Mutating a minibinder against a DUF3263 domain-containing protein

The target is a DUF3263 domain-containing protein from Micrococcaceae.

Target sequence: MGFDPNEPEQRRRLRAAMKAADIPVSELWLKYFSLSGDAGEYEVEAYLQGLLSLPPVQRDLLALAANELIDDLPRPRAPYSDDFDSGPASGVPDSAGEGQPGTEDSTSRQPDRDE

Starting binder sequence: PLERFERSADRLMDEARQSGMSETSFRRELVRIYEEFKRAQKAAGEPSPEEEREALSMIWEAYLEFLAQ

The two are predicted to dock like this:
């Protein structure tokens, strides 16, 4: 009756999340400690290895710690067109420009046409 | 950076003995001191897994000592 049938699966899913997010036990423990966890780092490591049980509240705090670390991970983003430093000229067409043909790709400014 | 962490943790223990600091505040201050240690390691270009492990052990030991007061 003291056995919680969900504990092995809860442990397994926590370990899978840590592995997928590359969270070491030390980082999980510090977050858990900041959330008022009541177990030491060695006890948490033993729980993760299946060597001791923890009460449901502590197992849930470990899950919360892992989820918060995962939520804080940077995610890649694709840029929008306005995420580039296009410079101030972008608000007007070049105008005036007659073009120099693109033969000189140059970094030179467009010449003043009237000059 | 580890020696500064040790001094900060010792100072926190002394403050807790004098003022009756709450457990929540004590935990928060320990975590803050650890985050300063991590920033100092990064700034010095000297990450050290051994020092990180030692600092975490000191956190737990300080917390256990706080509870024993």
């Amino acid at each position: 009756m003291g056995f919680d049938p969900n504990e092995p699966e809860q442990r397994r899913r926590l370990r899978a999340a840590m592995k997928a997010a590359d969270i070491p036990v030390s980082e999980l423990w510090l977050k858990y400690f900041s959330l008022s966890g009541d177990a030491g780092e060695y006890e948490v490591e033993a729980y993760l290895q299946g060597l001791l049980s923890l009460p449901p509240v502590q197992r849930d705090l470990l899950a919360l710690a892992a989820n918060e670390l995962i939520d804080d991970l940077p995610r890649p983003r694709a840029p929008y067109s306005d995420d580039f430093d296009s410079g101030p000229a972008s608000g007007v067409p070049d105008s005036a420009g007659e073009g120099q043909p693109g033969t000189e790709d140059s970094t030179s400014r467009q010449p003043d046409r009237d000059e | 950076p580890l020696e500064r962490f040790e001094r900060s943790a010792d100072r926190l223990m002394d403050e807790a003995r004098q003022s009756g600091m709450s457990e929540t505040s004590f935990r928060r201050e320990l975590v803050r001191i650890y985050e300063e240690f991590k920033r100092a390691q990064k700034a010095a270009g000297e990450p050290s897994p051994e020092e990180e492990r030692e600092a975490l052990s000191m956190i737990w030991e300080a917390y256990l000592e706080f509870l024993a007061q």

Every structure and outcome here is a computational prediction, not a laboratory measurement.

Q: Is the Ile59Phe variant predicted to lose affinity for the target?

A: Yes, much of the predicted affinity is lost. In the starting design, Ile59 on the binder's third helix rests against target Trp29 and Phe33. With phenylalanine there, no reliable complex is predicted, perhaps because the ring is too bulky to fit beside those two aromatics. The starting design remains the template, the best design so far, from which each variant is made.

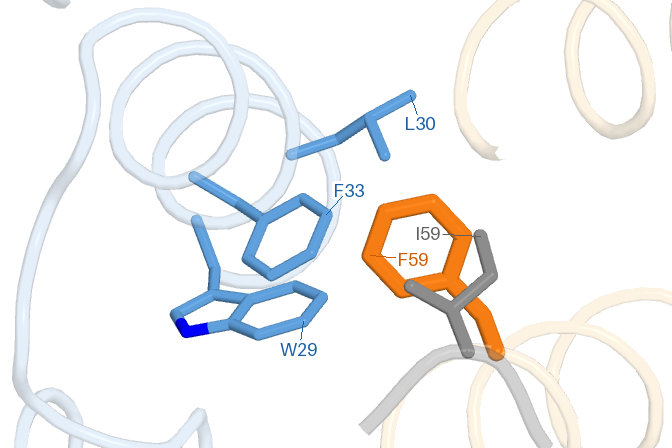
Ile59Phe overlaid on the earlier design's pose, with the old side chain gray, the new one orange, and target Trp29, Leu30 and Phe33 blue. Dashes in these pictures mark polar contacts in a single prediction; some don't hold up in repeat predictions, and the text doesn't count them.

Q: Does Trp60Met weaken or strengthen the modelled association with the target?

A: It weakens the modelled association greatly. Binder Trp60, also on the third helix, lies against target Trp29 and Phe33 and reaches Ala39 and Gly40 in a target loop. The variant cannot be placed with confidence, suggesting that a slim, flexible methionine cannot cover the same surface as the broad indole ring.

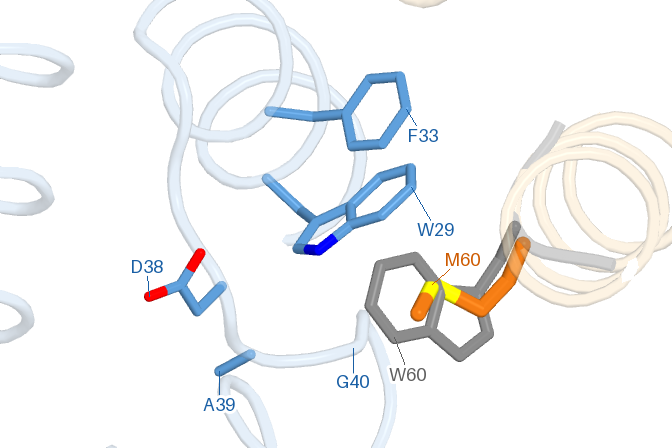
Trp60Met with target Trp29, Phe33, Asp38, Ala39 and Gly40.

Q: How does Leu30Phe/Leu56Phe alter the computed interaction between binder and target?

A: The computed interaction is greatly diminished. Binder Leu30, on the second helix, touches target Phe33, while binder Leu56, on the third, meets target Ser26, Trp29 and Leu30. With both enlarged, no dependable binding mode emerges. Crowding is plausible, but either mutation could be responsible.

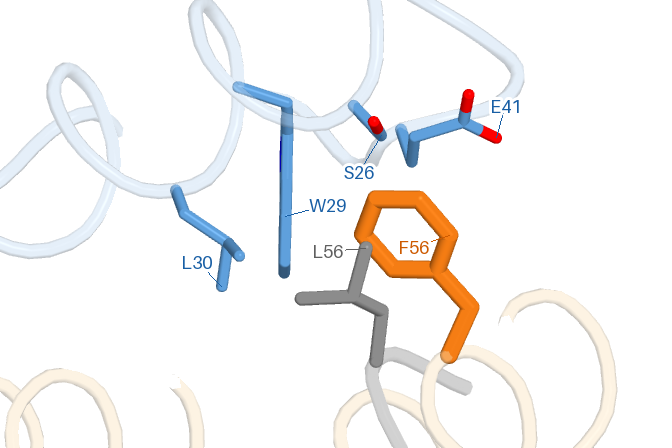
Leu56Phe with target Ser26, Trp29, Leu30 and Glu41.

Q: Compared with the template, does Tyr63Arg have improved predicted binding?

A: No, predicted binding declines. Tyr63, on the binder's third helix, leans on target Phe33. Arginine keeps that contact and adds a salt bridge to target Asp38. The new charge pair apparently does not make up for losing an aromatic neighbour of the target's ring.

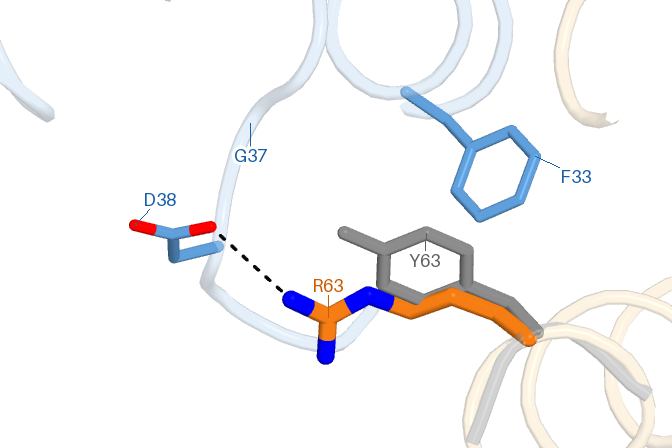
Tyr63Arg with target Phe33, Gly37 and Asp38, the old binder overlaid on the new pose.

Q: Is the Arg27Phe/Val31Leu variant expected to lose affinity?

A: Yes, predicted affinity is lost. Both positions lie on the binder's second helix. Arg27 hydrogen-bonds to the backbone of target Phe33 and Gly37, lies along Phe33 and Ser36, and forms a salt bridge with Asp38. Binder Val31 touches target Phe33 and Ser34.

The variant docks differently, with its Phe27 against target Val57, Asp60 and Leu61 and its Leu31 against target Asp60. Phenylalanine cannot make arginine's polar bonds, which may explain the move, although the two mutations are not separated.

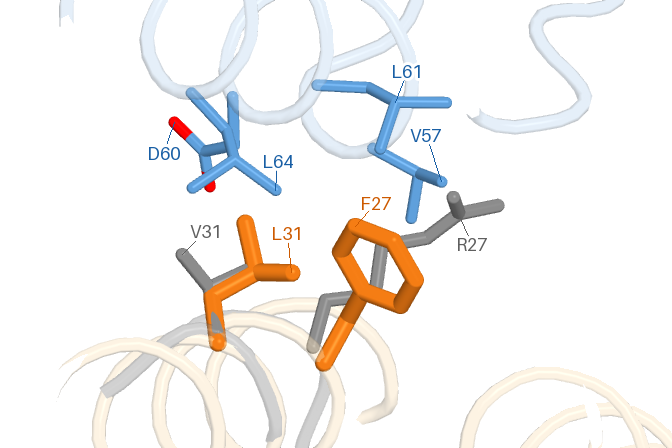
Arg27Phe/Val31Leu with target Val57, Asp60, Leu61 and Leu64, the old binder overlaid on the new pose.

Q: Does Arg27Asn/Tyr63Asn weaken or strengthen the predicted association?

A: It weakens the predicted association sharply, leaving no trustworthy complex. Asparagine can hydrogen-bond, but it is probably too short to reach the target loop as binder Arg27 does, and it lacks the ring that binder Tyr63 sets against target Phe33. The share of each loss is unknown.

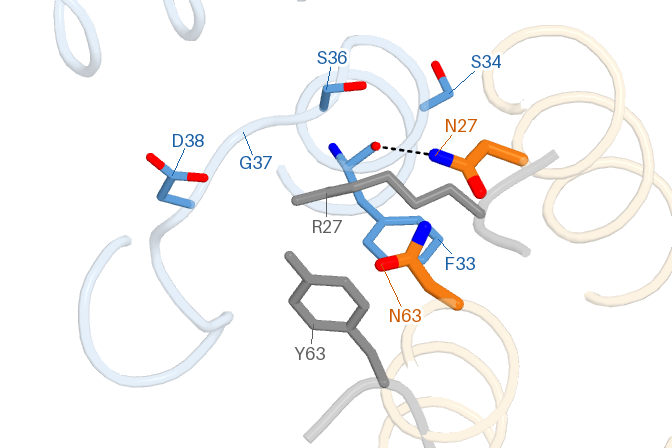
Arg27Asn/Tyr63Asn with target Phe33, Ser34, Ser36, Gly37 and Asp38.

Q: How does Leu56Ala/Trp60Tyr change the modelled interaction?

A: The modelled interaction is much diminished. Binder Leu56 and Trp60, a helical turn apart, both touch target Trp29. Shrinking them together leaves the binder's placement uncertain, presumably because too much nonpolar surface is removed.

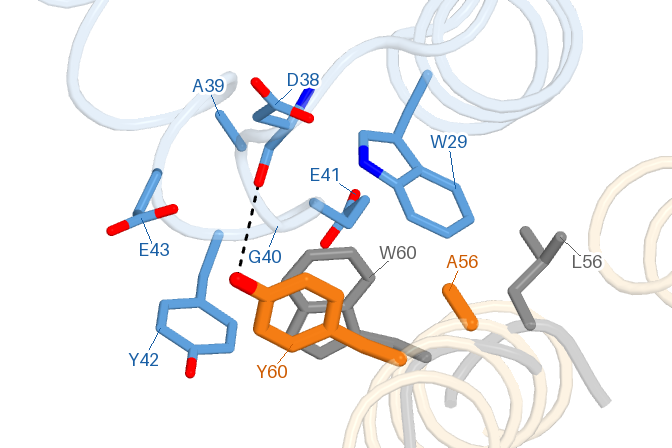
Leu56Ala/Trp60Tyr with target Trp29 and the stretch from Asp38 to Glu43.

Q: Does Asp14Arg/Ile59Val improve on the template's predicted binding?

A: Yes, predicted binding improves. Position 14, on the binder's first helix, has no lasting target contact before or after. Binder Val59 touches target Trp29 and Phe33 just as isoleucine does. The smaller branched side chain may fit more easily, or the charge reversal may suit a target that is acidic overall, but the contacts do not settle it. This variant becomes the template.

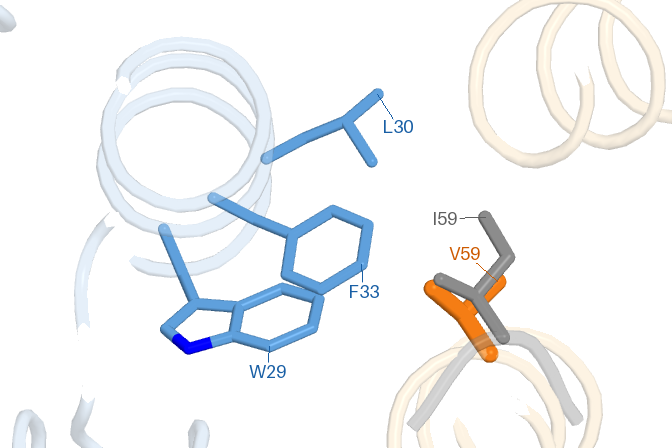
Ile59Val with target Trp29, Leu30 and Phe33.

Q: Does the Arg27Lys/Val59Phe variant lose predicted affinity?

A: Yes, the predicted loss is large, and no convincing complex is found. Lysine keeps the positive charge of binder Arg27 but lacks the guanidinium group, which can offer the target backbone several hydrogen bonds at once. However, phenylalanine at binder position 59, beside target Trp29 and Phe33, is already very costly alone in the starting design, so this says little about lysine.

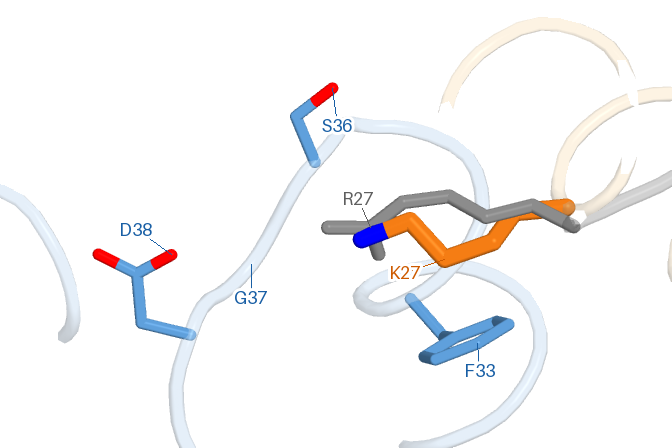
Arg27Lys with target Phe33, Ser36, Gly37 and Asp38.

Q: Does Phe5Met/Glu23Asp weaken or strengthen the computed association?

A: It strengthens the computed association. Neither position 5, on the binder's first helix, nor position 23, on its second, steadily touches the target in either form. The salt bridge from binder Arg27 to target Asp38 even drops out, so the contacts do not explain the gain. Both mutations join the template.

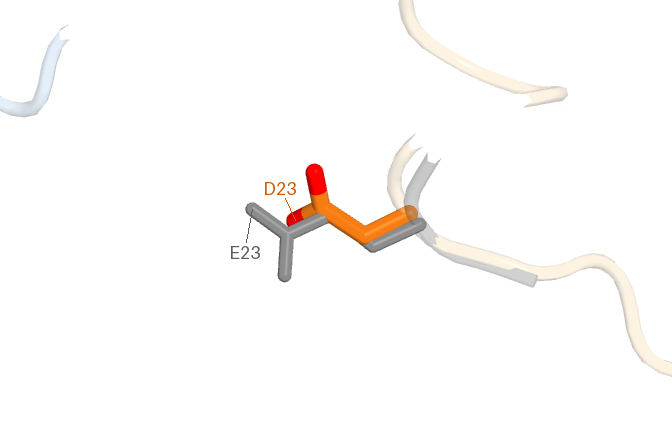
Glu23Asp, with no target residue near enough to be drawn.

Q: What does Arg53Trp do to the predicted interaction?

A: The predicted interaction is enhanced. Arg53, on the binder's third helix, forms salt bridges with target Glu41 and Glu45. Tryptophan gives these up, settles against target Val25, Glu41, Tyr42 and Glu45, and hydrogen-bonds to Tyr42. Nearby, binder Ser57 gains a hydrogen bond to target Glu41, binder Trp60 reaches target Asp38, and binder Leu56 regains contact with target Leu30.

Although the patch is acidic, its valine, tyrosine ring and glutamate stems offer nonpolar surface, which a large ring seems to use well. Trp53 is carried forward.

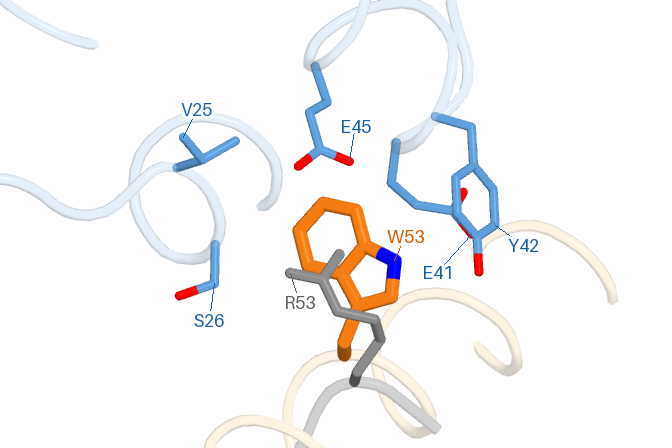
Arg53Trp with target Val25, Ser26, Glu41, Tyr42 and Glu45.

Q: Relative to the template, is Trp53Gly predicted to bind better?

A: No, predicted binding declines. Glycine keeps none of the tryptophan's contacts with target Val25, Glu41, Tyr42 and Glu45. Binder Leu56 also loses target Leu30, and binder Trp60 loses target Asp38, suggesting that the ring helps seat the whole helix. Glycine's flexibility may add to the cost.

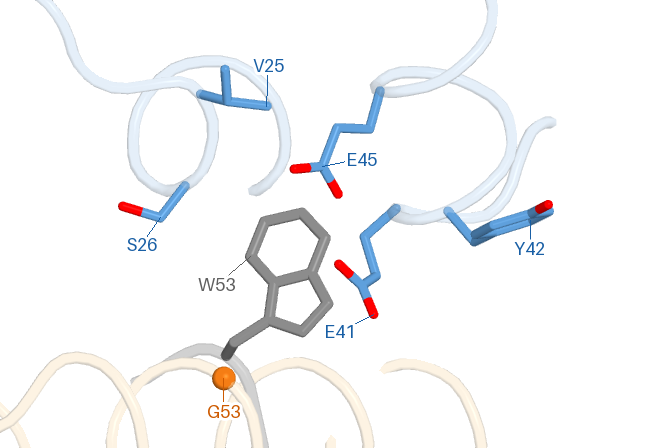
Trp53Gly with target Val25, Ser26, Glu41, Tyr42 and Glu45.

Q: Is the Leu30Tyr/Tyr63Trp variant predicted to lose affinity?

A: Yes, predicted affinity falls steeply. In the template, both binder residues touch target Phe33. Trp63 still does, but Tyr30 has no stable contact with the target. The larger side chains may fit poorly around that ring, though neither can be blamed alone.

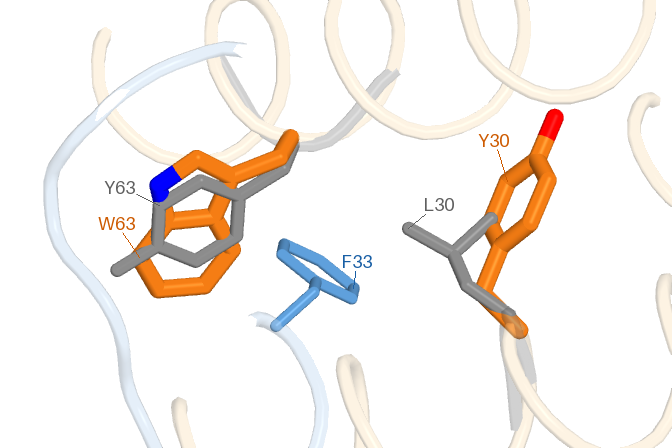
Leu30Tyr/Tyr63Trp with target Phe33.

Q: Does Pro49Glu/Trp53Arg weaken or strengthen the modelled association?

A: It weakens the modelled association. Position 49, on the binder's third helix, makes no persistent target contact as either residue. Arg53 trades the tryptophan's packing and hydrogen bond for a salt bridge to target Glu45, and binder Ser57 loses its bond to target Glu41. This fits the earlier preference for tryptophan, although Pro49Glu may contribute.

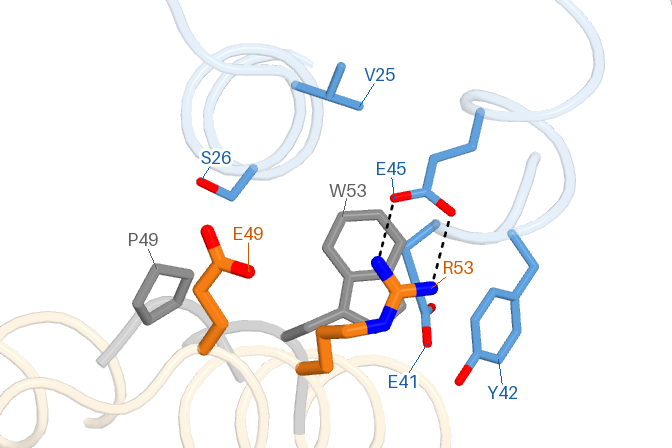
Pro49Glu/Trp53Arg with target Val25, Ser26, Glu41, Tyr42 and Glu45.

Q: How does Arg27Gly alter the computed interaction?

A: The computed interaction is severely diminished. In this template, binder Arg27 bonds to the backbone of target Phe33 and Gly37, rests on Phe33 and Ser36, and again pairs with Asp38. With glycine, the binder has no reliable position on the target. This single mutation points to arginine as an anchor, though glycine may also loosen the helix.

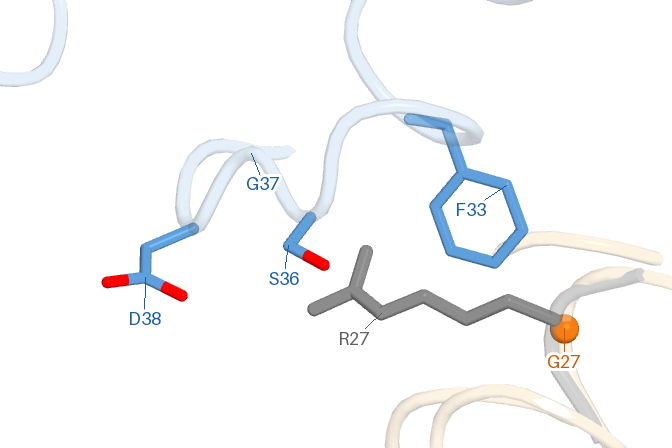
Arg27Gly overlaid on the earlier design's pose, with target Phe33, Ser36, Gry37 and Asp38.

Q: Compared with the template, does Leu56Ile have improved predicted binding?

A: No, predicted binding is about on a par. Isoleucine keeps the contacts with target Ser26, Trp29 and Leu30 and adds Glu41, while binder Trp53 loses target Glu45 and binder Trp60 loses target Asp38. These changes seem roughly to cancel, and the template keeps Leu56.

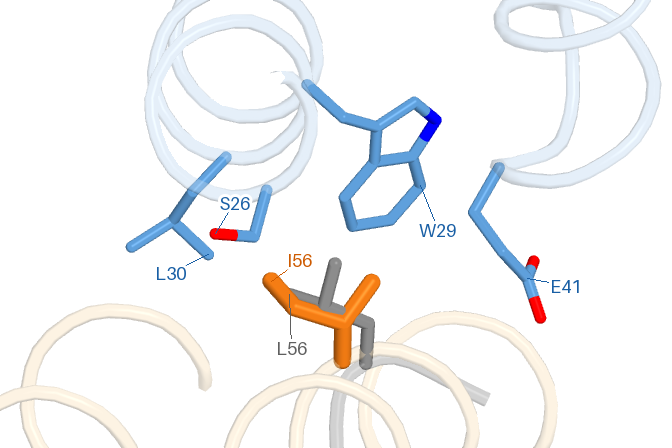
Leu56Ile with target Ser26, Trp29, Leu30 and Glu41.

The best design overall carries Phe5Met/Asp14Arg/Glu23Asp/Arg53Trp/Ile59Val. Its predicted binding is far better than that of the starting design, and its interface is modelled with confidence.

Final binder sequence: PLERMERSADRLMREARQSGMSDTSFRRELVRIYEEFKRAQKAAGEPSPEEEWEALSMVWEAYLEFLAQ

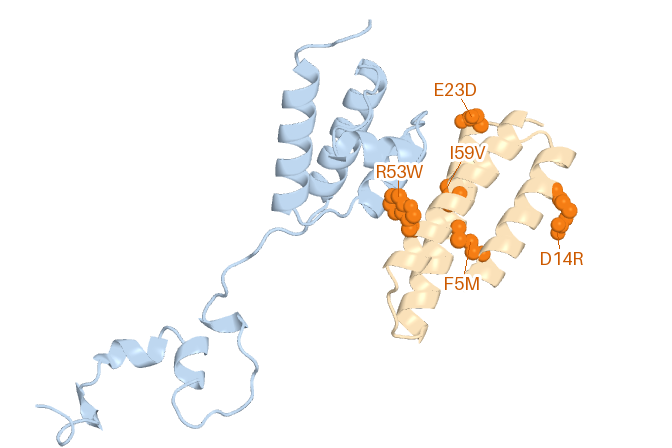
The whole final complex, with the target pale blue, the binder pale orange and side chains that differ from the start as orange spheres.

The predictions favor a binder whose second and third helices surround target Trp29, Leu30 and Phe33 with closely fitted side chains. These are medium-sized aliphatic residues at binder positions 30, 31, 56 and 59, together with the rings of Tyr34, Trp60 and Tyr63. Leucine or isoleucine serves at 56, and valine or isoleucine at 59. They also favor arginine at binder position 27, bonding to the target backbone and loop, and tryptophan at 53, covering the patch around target Tyr42. Binder Ser57 adds a hydrogen bond to target Glu41 but, like binder Tyr34, is never varied.

The predictions disfavor phenylalanine at binder position 59, methionine at 60, glycine at 27 or 53, and paired enlargements at 30 and 56 or at 30 and 63. They also disfavor trading the ring at 53 or 63 for a salt bridge: even beside this target's acidic residues, a well-placed aromatic side chain is predicted to do better than arginine at those two positions.